# Fitting a minibinder to a RinA family phage transcriptional regulator

Let's begin with the surface the binder covered. It was a helical face of a RinA family phage transcriptional regulator, where arginines and glutamates surrounded a small hydrophobic patch. The binder was a 66-residue helical protein.

Target sequence: MKITRDMLNNYRRLKREIPILEAELVEMKKGDNGFNNSTIFDYRDGYPRPQSVVGFDWPLYEHRKKVLNSKKERVKAVERWINSIEDGQTRCVFRMFYVEGMNWVKIASEVGYSKSPDYPRLMLRDKYLKERNIL

Starting binder: SELEREADEALKTISDAQKTSDDPEIFSIMKNYLQGYKNQYKQGKISAEQLREAISFFLGLSKRLN

Here is the predicted structure of the unmutated complex.
């Protein structure tokens, strides 16, 4: 999977969405939320007709599971890509910004550029992304 | 509608829990999801029972995370 700027920028949001979606799947599997008398609308007459159905809603579950797995794969791809950065300082800057969510002033202080606060953003993050054609 | 009012009250409860959270971003995500379910209910795309289940789920989740 090729890394994009959108994947990097969405990493922290996806990390938070995953446990919500996992909890949703767990709730579907419980007896009072996972098996219900679903209303299945029969459209033979051109309008809904409710029917009581005993059983698990497998199409909805499989859809939600597919969405969850897709989000997990994007998170894993970002983590692997950041871990593959060979320059230790550049790798730390990417972790501080995209994984930990640090602002650039704090990042600059942590990597020893307090007097050059734009350096890690421009010369370590932006330059690295440009050199790899990450759009 | 009474159910839409319940959804709005749940959104407020989640917002209140967010104020004391170590990670307010997860609460923002939960509110966005619940708002989405409310909108689908208003559009007739989900049932009242489905919206009620979503309300109960997000209230429970916000309590566990607070």
């Amino acid at each position: 999977m090729k890394i994009t700027r959108d994947m990097l920028n969405n990493y922290r949001r996806l990390k938070r969405e995953i446990p919500i979606l996992e909890a949703e799947l767990v709730e579907m599997k419980k007896g009072d939320n996972g098996f219900n008398n679903s209303t299945i609308f029969d459209y033979r007459d051109g309008y809904p007709r409710p029917q009581s159905v005993v059983g698990f809603d497998w199409p909805l579950y499989e859809h939600r599971k597919k969405v969850l797995n897709s989000k997990k794969e994007r998170v894993k791809a970002v983590e692997r890509w950041i871990n593959s950065i060979e320059d230790g300082q550049t790798r730390c800057v990417f972790r501080m910004f995209y994984v930990e969510g640090m602002n650039w002033v704090k990042i600059a202080s942590e990597v020893g550029y307090s007097k050059s606060p734009d350096y890690p953003r421009l010369m370590l993050r932006d330059k690295y992304l440009k050199e790899r054609n990450i759009l | 509608s009474e159910l839409e009012r319940e959804a709005d009250e749940a959104l407020k409860t989640i917002s209140d829990a967010q104020k004391t959270s170590d990670d307010p971003e997860i609460f923002s995500i939960m509110k966005n999801y619940l708002q989405g379910y409310k909108n689908q209910y208003k559009q007739g795309k989900i049932s009242a029972e489905q919206l009620r289940e979503a309300i109960s789920f997000f209230l429970g989740l916000s309590k566990r995370l607070n």

Every structure and outcome here was computed, and none was measured.

At the outset, binder D23 and E25 formed salt bridges with target R16, and E25 also reached R12. Binder I26, I29, M30, Y33 and L61 gathered around target I20. Farther along, binder Y37 hydrogen-bonded to target E24 and R64, while binder F57 lay across target A23, E24 and E27.

Each design was made from the best one so far, which I'll call the incumbent, and compared with it. Substitutions always refer to the binder.

## 1. Y33H

Y33, on the binder's second helix, hydrogen-bonded to target E17 and packed against E17, I20 and L21. The modeling suggested that Y33H greatly loosened binding relative to the incumbent. No reliable placement of the binder emerged. In this setting, the smaller, more polar ring may have covered the hydrophobic patch too poorly.

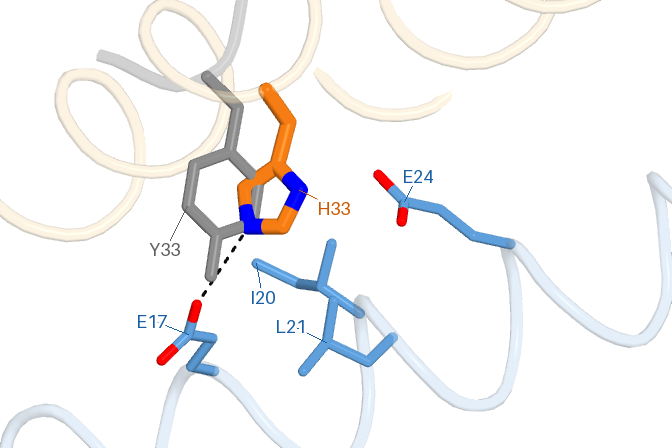
Y33H near target E17, I20, L21 and E24, with the old side chain in gray, the new one in orange and target residues in blue. The close-ups each come from a single predicted structure, whose polar contacts are dashed; the description keeps to bonds found in a majority of the models.

## 2. I29N

One turn earlier, binder I29 rested against target R16, E17 and I20. Basically, I29N pushed predicted binding sharply downward. The complex could not be modeled with confidence. Asparagine probably made a poor partner for I20 and the carbon stems of the charged residues.

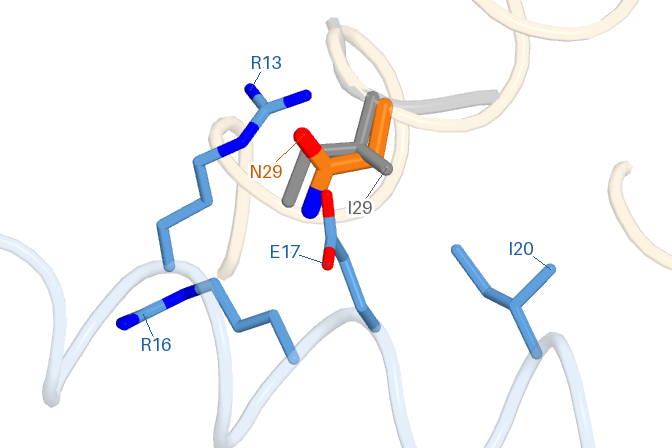
I29N, with the variant laid onto the earlier pose, beside target R13, R16, E17 and I20.

## 3. F57M

On the third helix, binder F57 spanned target A23, E24 and E27. Predicted binding after F57M was far worse than the incumbent's. The binder's position became uncertain. Methionine is hydrophobic too, so I suspect the broad, rigid ring was what mattered.

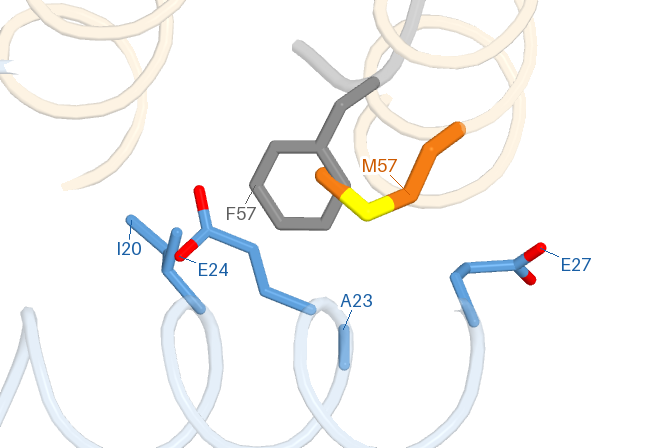
F57M beside target I20, A23, E24 and E27.

## 4. E53Q

Binder E53, also on the third helix, had no consistent target contact. When we examined the E53Q variant, the result was a predicted gain, and it became the incumbent.

Q53 just grazed target G31, and the binder shifted. Binder E25 lost its salt bridge to R12 and its packing on R16, and Y33 left I20. Removing a negative charge near the target's acidic stretch may have outweighed those losses.

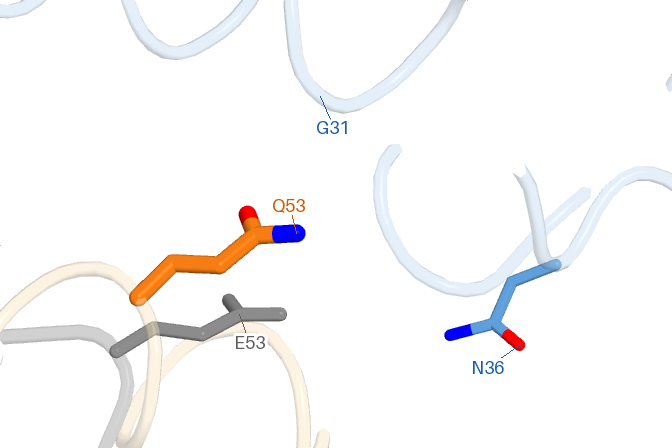
E53Q near target G31 and N36.

## 5. Y33H

Binder Y33 now hydrogen-bonded to target E17 and packed against E17 and L21. The modeled complex suggested that Y33H loosened binding compared with the incumbent. Histidine kept those contacts, but the binder moved and its I26 came off target R16. The cost may have lain in that repositioning.

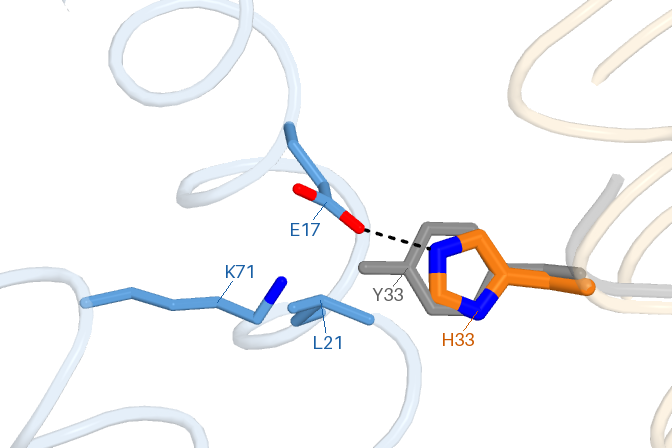
Y33H beside target E17, L21 and K71.

## 6. T13I

Binder T13 sat on the first helix, with no lasting hold on the target. T13I pushed predicted binding upward and joined E53Q in the incumbent.

Isoleucine made no steady contact either, and binder Y37 lost its hydrogen bond to target R64. The contacts left the gain unexplained, though isoleucine may have steadied the binder's own fold.

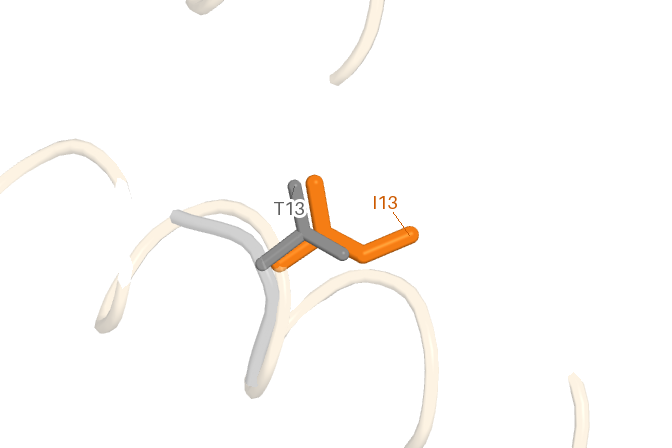
T13I, with no target residue close enough to be drawn.

## 7. Y33H

In this new background, binder Y33 still touched target L21 and E17, with a hydrogen bond to the latter. Computed binding after Y33H was much worse than the incumbent's. Histidine preserved those contacts, but binder I29 lost its packing on target I20. Perhaps the smaller ring, on its own, supported its neighbor less well.

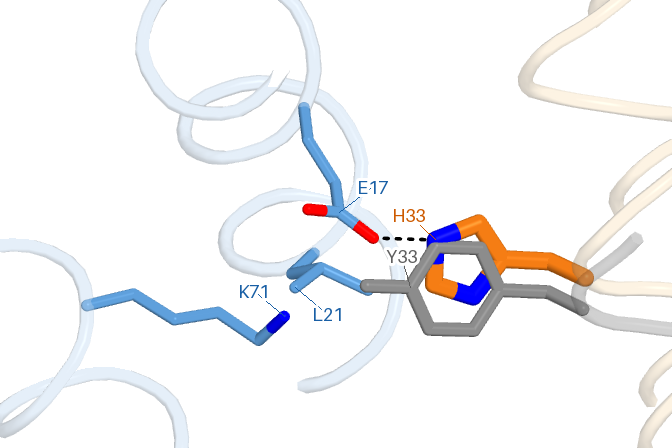
Y33H alongside target E17, L21 and K71.

## 8. Q40M

Binder Q40, late in the second helix, only brushed target R64. For the Q40M variant, the result was a large predicted loss against the incumbent. Methionine brushed R64 just as lightly, and binder Y37 regained its hydrogen bond to that arginine. Nothing in these contacts accounted for the drop.

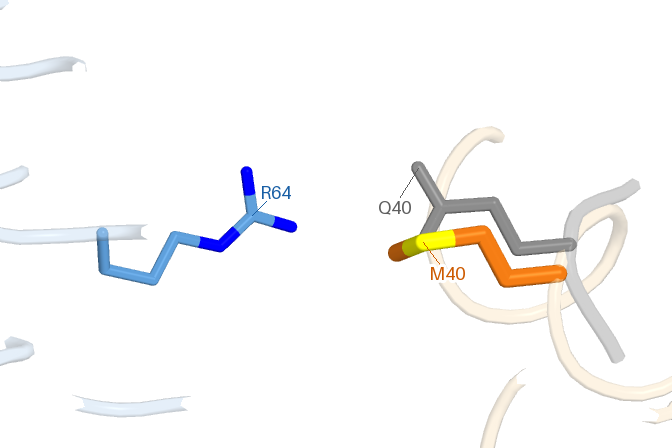
Q40M beside target R64.

## 9. N39D

Next door, binder N39 made no regular contact with the target. The model suggested that N39D weakened binding relative to the incumbent. Aspartate also stayed clear of the target, and the bond from binder Y37 to target R64 returned. The added negative charge may have been unfavorable, but no contact showed why.

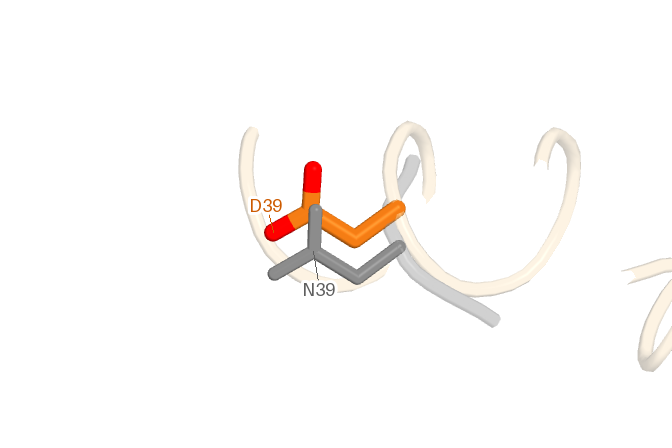
N39D, with no target residue near enough to be shown.

## 10. Q53R

In the incumbent, binder Q53 made glancing contact with target F35. Q53R drove predicted binding steeply downward. No dependable binding arrangement was found. Since glutamine had outperformed both glutamate and arginine, this position seemed to suit a neutral side chain, although arginine's length could also have interfered.

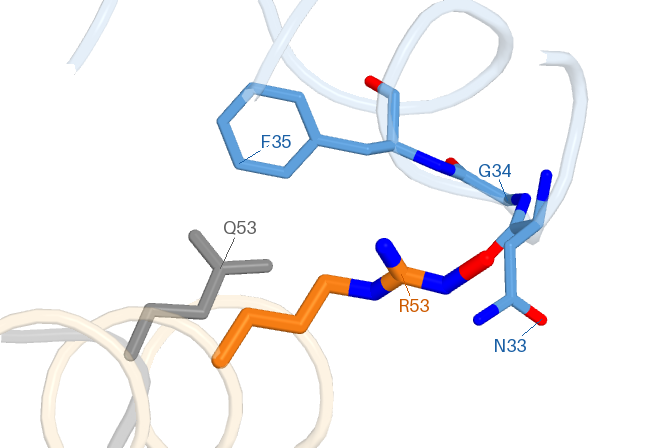
Q53R near target N33, G34 and F35.

## 11. I26L

Near the start of the second helix, binder I26 packed against target R16 and I20. Modeled binding after I26L was far below the incumbent's. Leucine held on to I20 but lost R16. These side chains are isomers, so the likely issue was shape, with isoleucine's branch near the backbone fitting better.

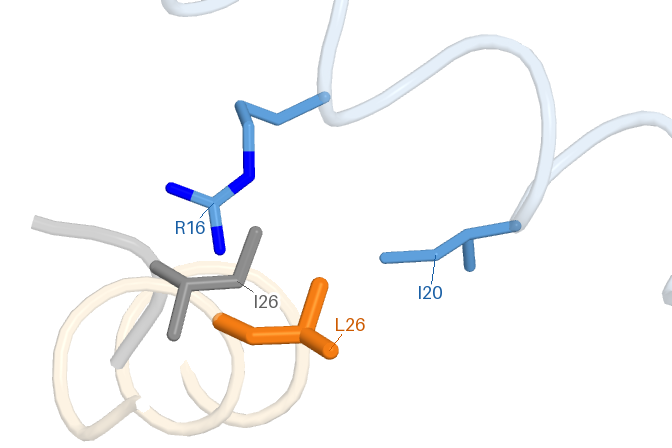
I26L beside target R16 and I20.

## 12. Y37W

Binder Y37 hydrogen-bonded to target E24 and by now packed against E24 and R64. Examining the Y37W variant gave a predicted loss relative to the incumbent. Tryptophan kept those contacts and added target M28 and L60, but binder I26 slipped off R16. The larger ring may have gained its reach at the expense of the interface's other end.

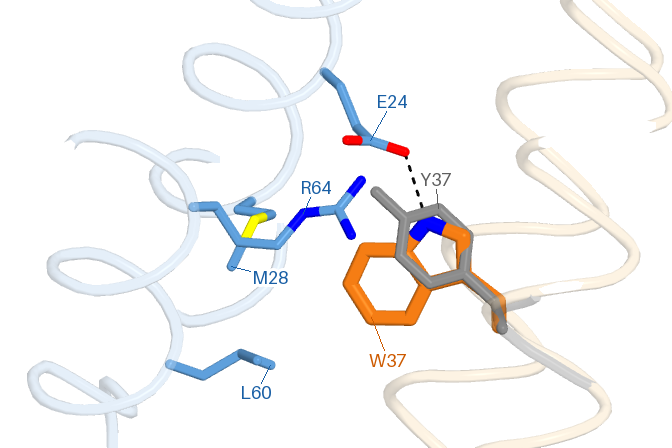
Y37W, with the old binder laid onto the new pose, among target E24, M28, L60 and R64.

## 13. N32G+Q43A

Neither N32 nor Q43, both on the binder's second helix, touched the target consistently. The modeled complex suggested that N32G+Q43A loosened binding. The new residues made no steady contacts, and binder I29 lost target R16. Glycine tends to destabilize helices, which made it a plausible cause, but neither substitution was tested alone.

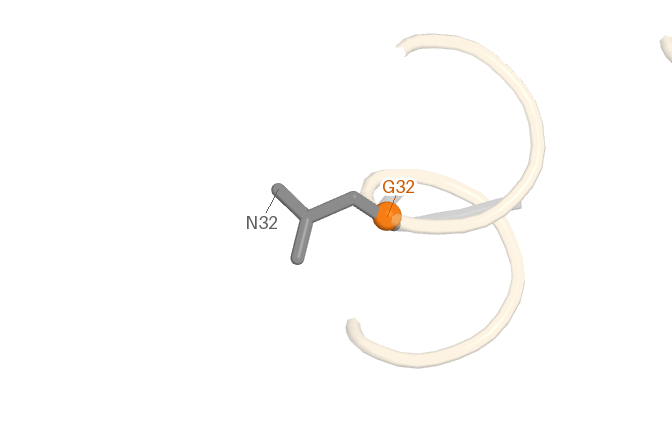
N32G, with no target residue close enough to be drawn.

## 14. Q40L

We returned to binder Q40 and its faint contact with target R64. Basically, Q40L pushed computed binding a long way down. Leucine had no steady target contact, though binder Y37 recovered its hydrogen bond to R64. As with methionine, a hydrophobic side chain here appeared to find little to pack against in this pose.

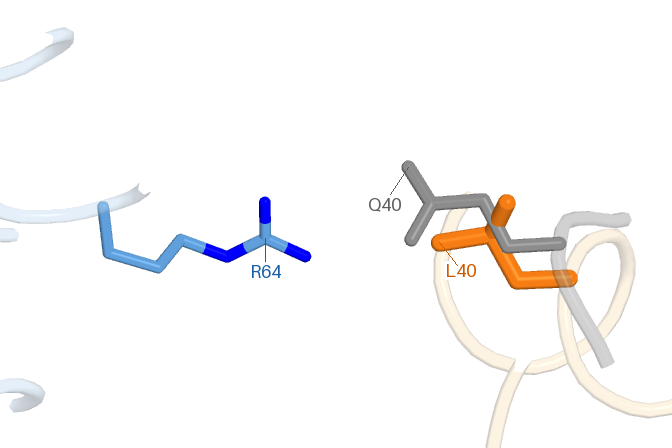
Q40L beside target R64.

## 15. Y33H+Q40M

Binder Y33 engaged target E17 and L21, while binder Q40 skimmed target R64. Predicted binding after Y33H+Q40M was far better than the incumbent's, and both substitutions were carried forward.

The binder settled into a different position. H33 now hydrogen-bonded to and packed against both target E17 and E24, and M40 lightly touched target L60, H63 and R64. Binder Y37 gained packing on M28 and L60, plus the hydrogen bond to R64. In exchange, binder I26 left R16 and L61 left I20.

Remember that each substitution alone had brought a large predicted loss in this very background, so the gain belonged to the pair. Together they plausibly allowed a pose in which histidine bridged the glutamates and Y37 nestled against hydrophobic residues.

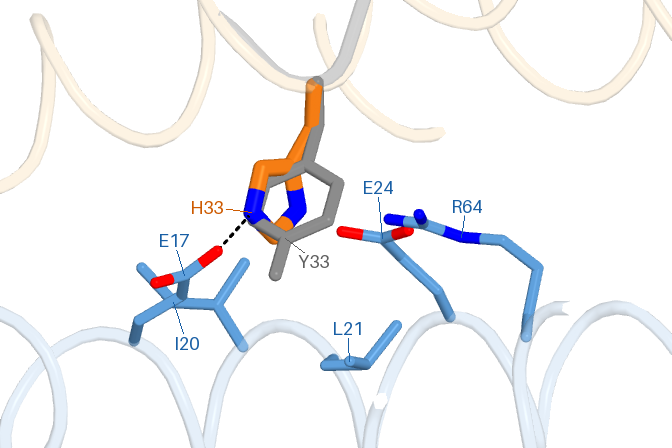
Y33H, with the old binder laid onto the new pose, near target E17, I20, L21, E24 and R64.

## 16. Q43I

Binder Q43, toward the end of the second helix, had no persistent target contact. For the Q43I variant, the result was predicted parity with the incumbent, which stayed in place. Isoleucine made no steady contact either, so the position probably contributed little to the interface.

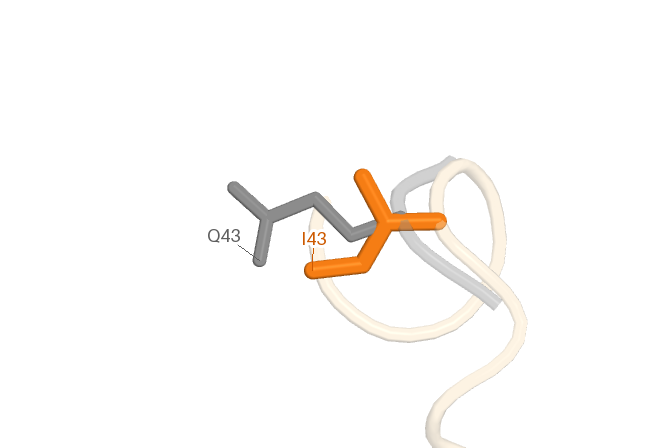
Q43I, with no target residue near enough to be shown.

## What this target wanted

The best overall was design 15, which carried T13I+Y33H+Q40M+E53Q. Its interface was modeled with confidence, and its predicted binding was far better than the starting binder's.

Final binder: SELEREADEALKIISDAQKTSDDPEIFSIMKNHLQGYKNMYKQGKISAEQLRQAISFFLGLSKRLN

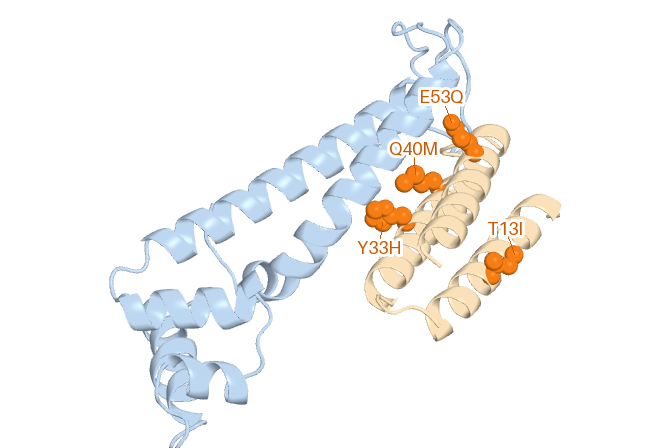
The whole final complex, with the target in pale blue, the binder in pale orange and side chains that differ from the start as orange spheres.

So what did the predictions favor? At one end, the acidic binder residues D23 and E25 paired with target R16, although neither was varied. Beside them, the models preferred isoleucine at binder positions 26 and 29, covering target I20.

In the middle, they favored binder H33 between target E17 and E24, but only with M40 alongside it. They preferred tyrosine at binder position 37, where it hydrogen-bonded to target E24 and R64 and packed against M28 and L60. The aromatic binder F57 covered target A23, E24 and E27, with further support from binder F58 on E24 and from I46 and Q50 on L60. Outside the main contacts, neutral Q53 and hydrophobic I13 helped predicted binding.

The predictions argued against a charge at binder position 53, aspartate at 39, leucine at 26 or 40, asparagine at 29, tryptophan at 37, methionine at 57, and the N32G+Q43A pair. They also argued against judging a design by added contacts, or a pair of substitutions by its separate halves.